Building a nanobody interface on a helical face of olivetolic acid cyclase

How does a small antibody domain hold on to a surface that is greasy in the middle and charged at the edges? The target here is olivetolic acid cyclase, a Cannabis sativa enzyme that helps make a precursor of the cannabinoids. The binder is a nanobody, and both chains are numbered sequentially.

Target sequence: MAVKHLIILKFKDEITEAQKEEFFKTYVNLVNIIPAMKDVYWGKDVTQKNKEEGYTHIVEVTFESVETIQDYIIHPAHVGFGDVYRSFWEKLLIFDYTPRK

Starting nanobody sequence: QVQLVEYGGGSVQAGGYLRLSCVASGSISGIIFSGWYRQAPGKERELVASISSGGLTYYADSVKGRFTISRDNAKNTVYLQMNSLKPEDTAVYYCAAWVPGSTDGLYWGQGTQVTVSS

Co-folded model of the target and the binder:
């Protein structure tokens, strides 16, 4: 059963737009490295209804199951991404769900 | 643009050892992840060992305790020390690297053949 892995993030104030673009280009490339990842999308908050919370960007990844999320979490490319880029974000909100109608 | 060149492949008897090296050149600042993959005939390419920019290592179960990955940043070189080699380790070994901002998977070397005879 497919699972959507959502990452909502706030970047630290010093992170430039160019650095954010590199961050997302690099993250999206994980789909070519980690077999468990299907489809990756990201974007900015376009309505800003909760801008006081500080979150500005979202990433959405599709996985075939909750089990395959664990494969992604432990994959050395994902760990390596964190080693380089964890200093970019101030905070993350992670939400995993199975879509329903 | 990144180029990777593997060295150190060859033929060895079971129980022997080899040391592979991978020299990186070009725009290599900030390599996130360096690794060794291998591909035996008729098999898919598999990750054997990797080292992150922070020094965290990974080993496939089939090589744990026998293979060691290391890095010399001054020489832009990643090594794979392969001890207690088995015929099952016979494969083409590929160096791979992941560079920030890249969009098409990993950079790959040309591969080096490792043959382990019984």
């Amino acid at each position: 059963m497919a699972v959507k892995h959502l990452i909502i993030l706030k970047f630290k104030d010093e992170i430039t737009e160019a650095q954010k673009e590199e961050f997302f280009k690099t993250y999206v490339n994980l789909v070519n490295i980690i077999p468990a990842m299907k489809d990756v999308y990201w974007g900015k908050d376009v309505t800003q209804k909760n801008k006081e919370e500080g979150y500005t960007h979202i990433v959405e990844v599709t996985f075939e199951s909750v089990e395959t999320i664990q494969d992604y979490i432990i994959h050395p490319a994902h760990v390596g991404f964190g080693d380089v880029y964890r200093s970019f974000w101030e905070k993350l909100l992670i939400f995993d769900y199975t879509p329903r109608k | 643009q990144v180029q990777l060149v593997e060295y150190g492949g060859g033929s060895v008897q079971a129980g022997g050892y080899l040391r592979l090296s991978c020299v990186a050149s070009g725009s290599i600042s900030g390599i996130i992840f360096s690794g060794w993959y291998r591909q035996a005939p008729g098999k898919e390419r598999e990750l054997v060992a990797s080292i992150s920019s922070g020094g965290l290592t990974y080993y496939a179960d089939s090589v744990k305790g026998r293979f060691t990955i290391s890095r010399d940043n001054a020489k832009n070189t990643v090594y794979l020390q392969m001890n207690s080699l088995k015929p099952e380790d016979t494969a083409v070994y590929y160096c791979a690297a992941w560079v920030p901002g890249s969009t098409d998977g990993l950079y790959w070397g040309q591969g080096t053949q490792v043959t382990v005879s019984s």

The site is mostly helical. Target residues Leu30, Ile33, Pro76, Ala77 and Phe81 offer hydrophobic surface, which favors side chains that can bury against it. Around them lie Glu22, Lys25 and Asp83, which carry charge, and Asn29 and Asn32, which can hydrogen bond. A binder has to fill the greasy part without leaving polar groups unsatisfied. In the starting model, binder Trp98 in CDR3 covers much of the hydrophobic patch, while the neighboring CDR3 backbone bonds to the asparagines. No experiment stands behind what follows: the structures are modelled, and each verdict on binding comes from a computed estimate of the interface.

The starting nanobody is the first parent. What happens if Thr103, in CDR3, becomes serine in the edit T103S?

Prediction: the design is strongly disfavored by the calculation, and the parent stays. In the parent, Thr103 packs against target Lys25, and its backbone hydrogen bonds to Asn32. With Ser103, the model no longer places this residue reliably. Serine lacks threonine's methyl group, so lost packing may contribute, but that alone hardly explains so large a drop.

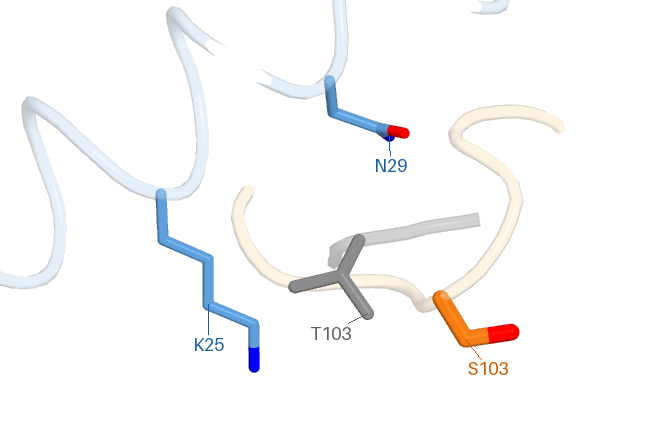
Close-up of T103S, with the old side chain in gray, the new one in orange, and target residues Lys25 and Asn29 in blue. Throughout, dashed lines are the polar contacts of just the one model drawn; only those that persist from model to model count as bonds in the text.

What if three edits arrive together: F33Y in CDR1, L56K in CDR2 and W98F in CDR3?

Prediction: this is a better predicted binder, and it becomes the parent. Tyr33 keeps the contacts of Phe33 with target Pro76 and Ala77 and adds His75. Lys56 packs against Val79, where Leu56 made only marginal contact. Phe98 still covers Thr26, Leu30, Ile33 and Ala77, reaching Asn29 but giving up Phe81. The smaller aromatic ring evidently still fits the patch, but the edits are not separated, so none can claim the gain.

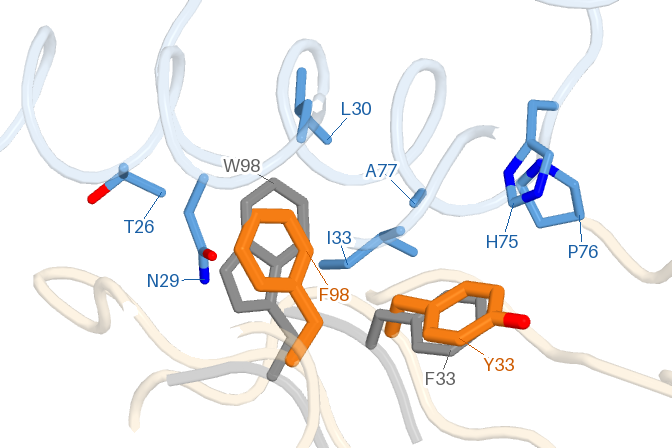
Close-up of W98F and F33Y, with target residues including Leu30, Ile33, Pro76 and Ala77.

Does it matter whether position 30, in CDR1, is glycine or serine, as in G30S?

Prediction: the calculation sees essentially no change, so the parent is kept. Gly30 has no steady contact with the target, and Ser30 only grazes Val84. A small side chain at the margin of the interface probably has little to add.

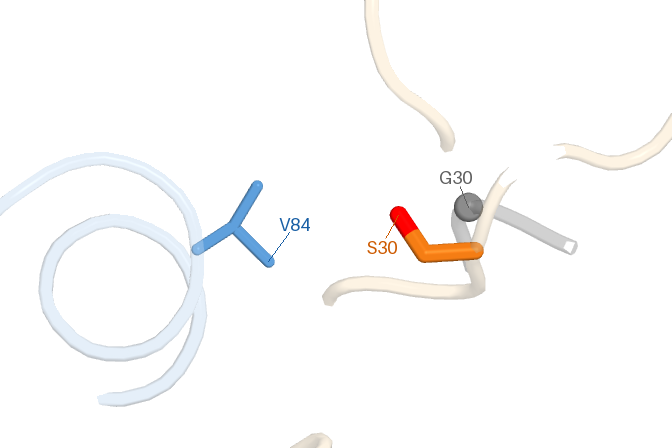
Close-up of G30S, with target residue Val84.

How does the parent respond to I32V in CDR1, Y58I in CDR2 and G105A in CDR3, made together?

Prediction: the combination is expected to hurt binding badly, and it is not carried forward. Val32 keeps its contact with target Gly80 but loses Val84. Ile58 has only a weak hold on Pro76, which Tyr58 packs against. Ala105 packs on Thr26 but loses the backbone hydrogen bond to Asn29 that Gly105 makes. The whole pose shifts too. Smaller or less suitable side chains may loosen the fit, but the edits cannot be judged singly.

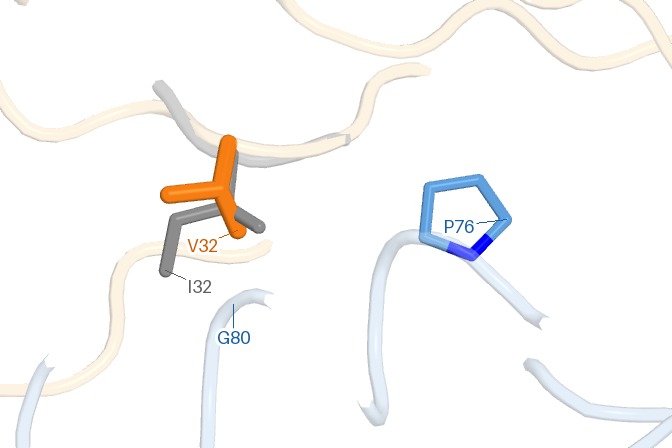
Close-up of I32V, with the old binder laid onto the new pose and target residues Pro76 and Gly80.

Ser102, in CDR3, hydrogen bonds to target Asn29 through both its backbone and its side chain. What does S102F do?

Prediction: binding is computed to be about the same, and the parent stays. Phe102 keeps the backbone bond to Asn29 but not the side-chain one, and the backbone bond from Asp104 also disappears. Tyr33 gains packing on Ile33. These changes may offset one another, though the contacts do not prove it.

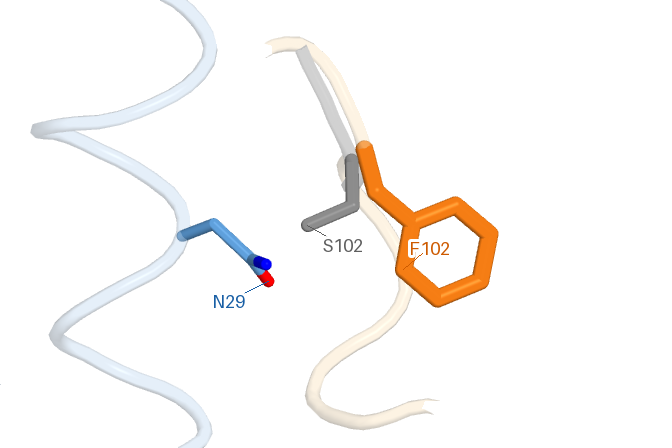
Close-up of S102F, with target residue Asn29.

What follows from S52Y in CDR2 combined with D104Q and G105S in CDR3?

Prediction: the design is a much poorer predicted binder, and the parent is retained. Tyr52 packs over Pro76, Val79 and Gly80, but the hydrogen bond from Ser52 to target Asp83 is gone. Gln104 makes no steady contact, while Ser105 bonds to and packs on Asn29. Both of Ser102's bonds to Asn29 are lost. Extra aromatic surface apparently does not repay the lost polar contacts, though the blame cannot be divided among the edits.

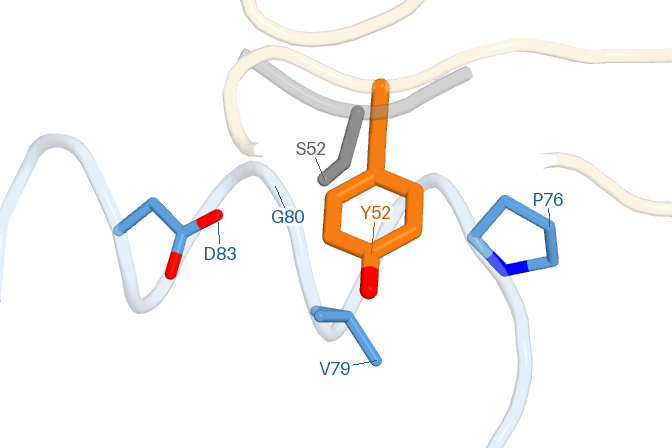
Close-up of S52Y, with target residues Pro76, Val79, Gly80 and Asp83.

The same CDR2 position can instead take a long, positively charged side chain. What does S52R bring on its own?

Prediction: the calculation calls it roughly even, so the parent does not change. Arg52 trades the hydrogen bond of Ser52 for a salt bridge with target Asp83, and packs on Val79 and Gly80. Meanwhile Lys56 stops packing on Val79, and the backbone bond from Gly54 to Asp83 disappears. The new charge pairing may simply be paid for by these losses.

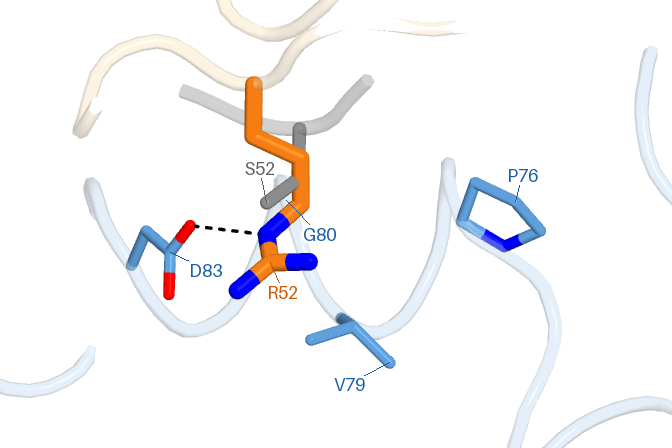
Close-up of S52R, with target residues Pro76, Val79, Gly80 and Asp83.

Ser50, also in CDR2, sits against target Pro76. What is the effect of S50A?

Prediction: the edit is favored by the calculation, and the design becomes the new parent. Ala50 packs on Pro76 just as Ser50 does, while Tyr33 loses its contact with His75. The contact list therefore shows no gain. A likely reason is polarity: alanine brings no hydroxyl group to a hydrophobic contact with proline.

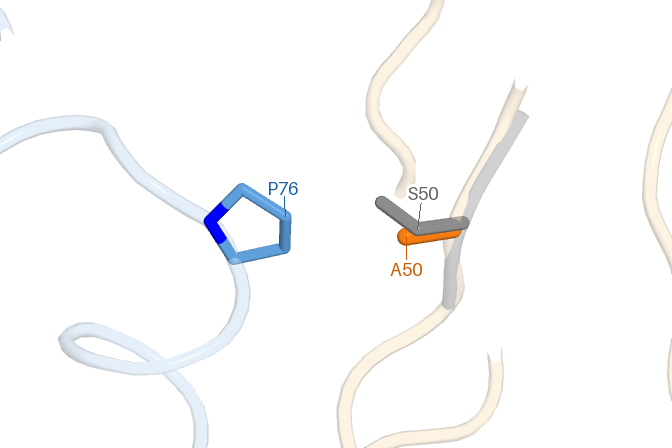
Close-up of S50A, with target residue Pro76.

Can the new parent accept Y33F in CDR1 along with T103L and L106R in CDR3?

Prediction: the trio is expected to hurt binding severely, and the parent stands. Phe33 keeps Pro76 and Ala77 and adds Ile33. Leu103, however, only brushes Lys25 and Asn29, losing the packing and the backbone bond to Asn32 that Thr103 provides. Arg106 still packs on Ile33, as Leu106 does, and its side chain bonds to the backbone of Asn32. The weakened contacts at position 103 may matter, but the edits are not tested apart.

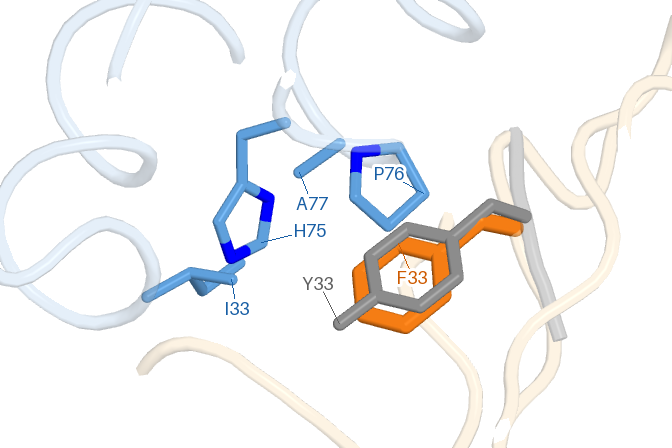
Close-up of Y33F, with target residues Ile33, His75, Pro76 and Ala77.

What if Phe98, in the middle of the CDR3 contact, becomes aspartate through F98D?

Prediction: binding is predicted to diminish sharply, so the edit is dropped. Phe98 packs on Thr26, Asn29, Leu30, Ile33 and Ala77. Asp98 makes only a marginal contact with Ile73, in a different pose. A small, negatively charged side chain is likely a poor substitute for an aromatic ring on this greasy patch.

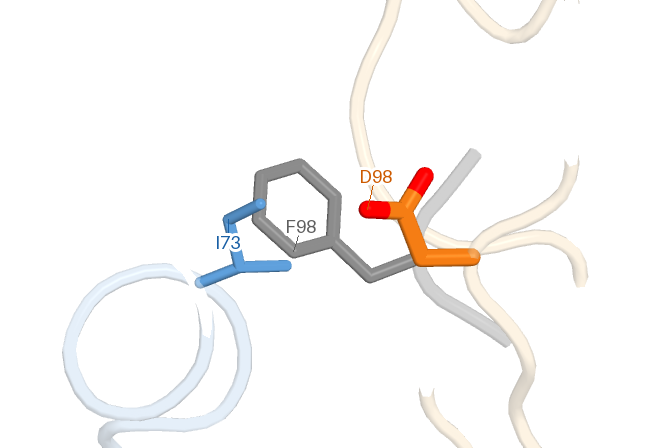
Close-up of F98D, with the old binder laid onto the new pose and target residue Ile73.

How does Y33F fare when it is joined by two CDR3 edits, S102A and T103Q?

Prediction: the design is a poorer predicted binder, and the parent is unchanged. Phe33 again packs on Ile33, Pro76 and Ala77. Ala102 retains the backbone bond to Asn29 but cannot replace the side-chain bond of Ser102. Gln103 barely reaches Lys25 and Asn29, and the backbone bonds from Asp104 and Gly105 to Asn29 vanish. Thinner polar contact with Asn29 is a plausible cause, with the share of each edit unknown.

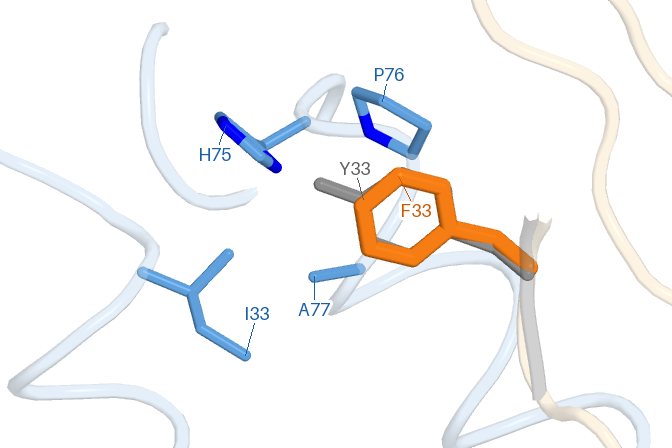
Close-up of Y33F in this design, with target residues Ile33, His75, Pro76 and Ala77.

Would a larger aromatic ring help in F98W, made with T103S and D104Q, all in CDR3?

Prediction: the calculation strongly disfavors this design, and the parent remains. Trp98 keeps every contact of Phe98 and adds Phe81. Gln104 packs on Thr26 and bonds to Asn29. Yet Ser103 has no steady contact, and both bonds from Ser102 to Asn29 are gone. Since T103S alone is strongly disfavored in the starting nanobody, it may account for much of the loss, and F98W cannot be judged here.

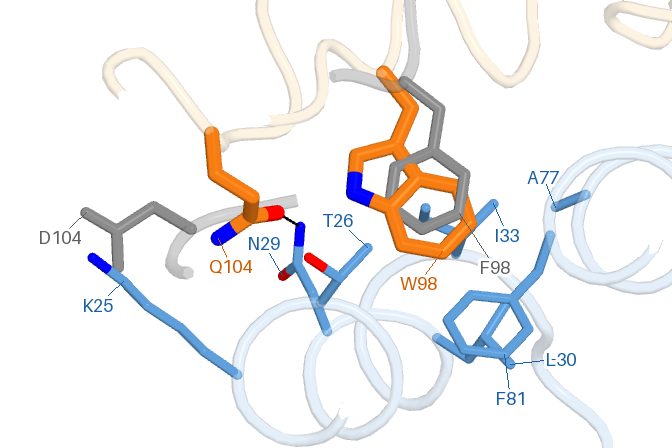
Close-up of F98W and D104Q, with target residues including Thr26, Asn29, Leu30, Ile33 and Phe81.

Pro100, in CDR3, lies near target Glu22 and has only light contact with it, Thr26 and Tyr85. What does P100R do?

Prediction: the edit is predicted to boost binding, and the design becomes the parent. Arg100 forms a salt bridge with Glu22 and packs on it and on Val84. Gly54's backbone bond to Asp83 is lost, as is Phe98's contact with Asn29. Opposite charges attract, so the pairing with Glu22 is the likely benefit.

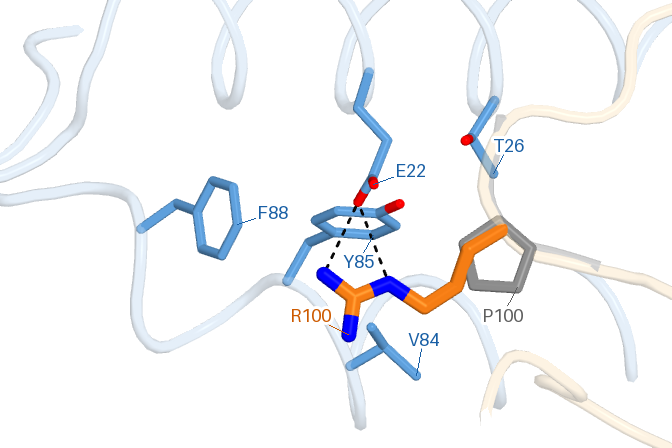
Close-up of P100R, with target residues including Glu22, Val84 and Tyr85.

What becomes of this parent with Y33R in CDR1 and S102D and L106G in CDR3?

Prediction: the design is expected to bind far less well, and the parent is kept. Tyr33 packs on Pro76 and Ala77, Ser102 bonds to Asn29, and Leu106 packs on Ile33. After the edits, the model cannot settle any of the three positions. Replacing two hydrophobic contacts with a charge and a bare glycine probably weakens the hold, but the edits are not separable.

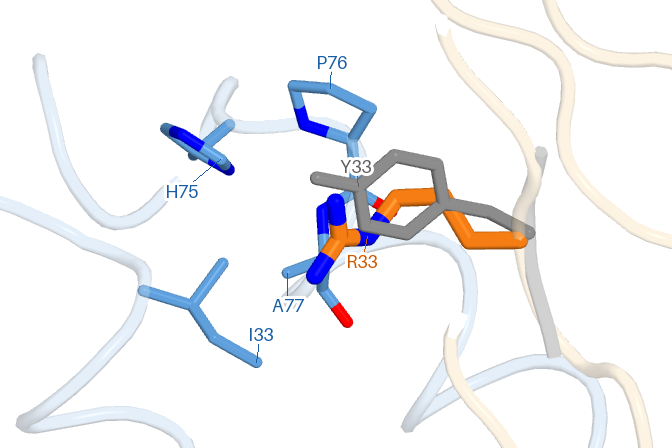
Close-up of Y33R, with the variant laid onto the earlier design's pose and target residues Ile33, His75, Pro76 and Ala77.

What if the charge at position 100 is reversed, by R100E?

Prediction: the calculation disfavors the edit heavily, and Arg100 stays in the parent. Glu100 has no steady contact with the target, so the salt bridge to Glu22 and the packing on Val84 are both lost. Like charges repel, which would make glutamate a poor neighbor for Glu22.

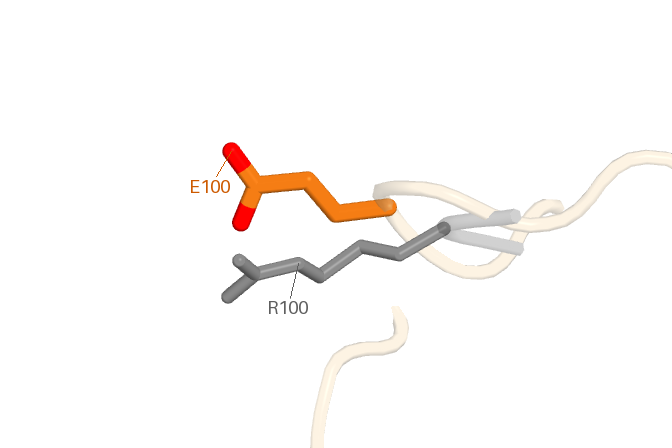
Close-up of R100E, with the old binder laid onto the new pose and no target residue close enough to be drawn.

And if the positive charge is kept but the side chain changes, as in R100K?

Prediction: there is no meaningful difference, and the parent keeps Arg100. Lys100 still packs on Glu22 and Val84, although the salt bridge is no longer listed. Keeping a long, positively charged side chain near Glu22 may be enough to hold the predicted level.

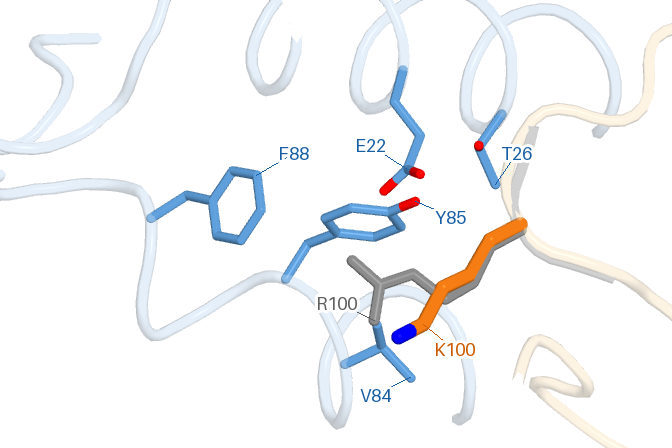
Close-up of R100K, with target residues including Glu22, Val84 and Tyr85.

The overall best is therefore the parent carrying F33Y, S50A, L56K, W98F and P100R, a far better predicted binder than the starting nanobody.

Sequence of the best design: QVQLVEYGGGSVQAGGYLRLSCVASGSISGIIYSGWYRQAPGKERELVAAISSGGKTYYADSVKGRFTISRDNAKNTVYLQMNSLKPEDTAVYYCAAFVRGSTDGLYWGQGTQVTVSS

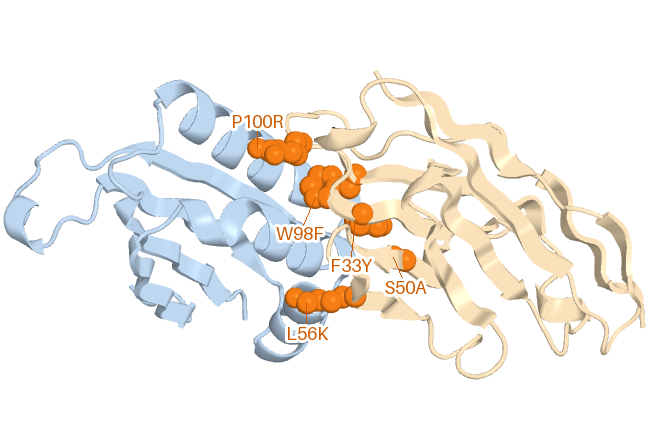
The whole complex, with the target in pale blue, the binder in pale orange, and the side chains that differ from the start as orange spheres.

What does this target want from a binder? At position 98, the predictions favor an aromatic side chain over Thr26, Leu30, Ile33 and Ala77. Phenylalanine works in the best design, aspartate is strongly disfavored, and the choice between phenylalanine and tryptophan remains open. At position 100, they favor a positive charge facing Glu22: arginine and lysine score alike, and glutamate does badly. At position 50, small, nonpolar alanine suits Pro76 better than serine.

Position 103 is best left as threonine. Serine alone is strongly disfavored, and leucine and glutamine appear only in losing combinations. Tyrosine at 33 and lysine at 56, which pairs with Asp83 in the best model, belong to a favored combination, so their separate value is unproven. Position 52 accepts serine or arginine about equally, and position 30 tolerates glycine or serine.

The CDR3 backbone bonds to Asn29 recur in the best model, and several losing designs lack some of them. They look worth preserving, yet S102F loses one without a predicted penalty, so no single bond is clearly decisive. What the predictions advise against most clearly is negative charge at 98 or 100, and any casual change at 103.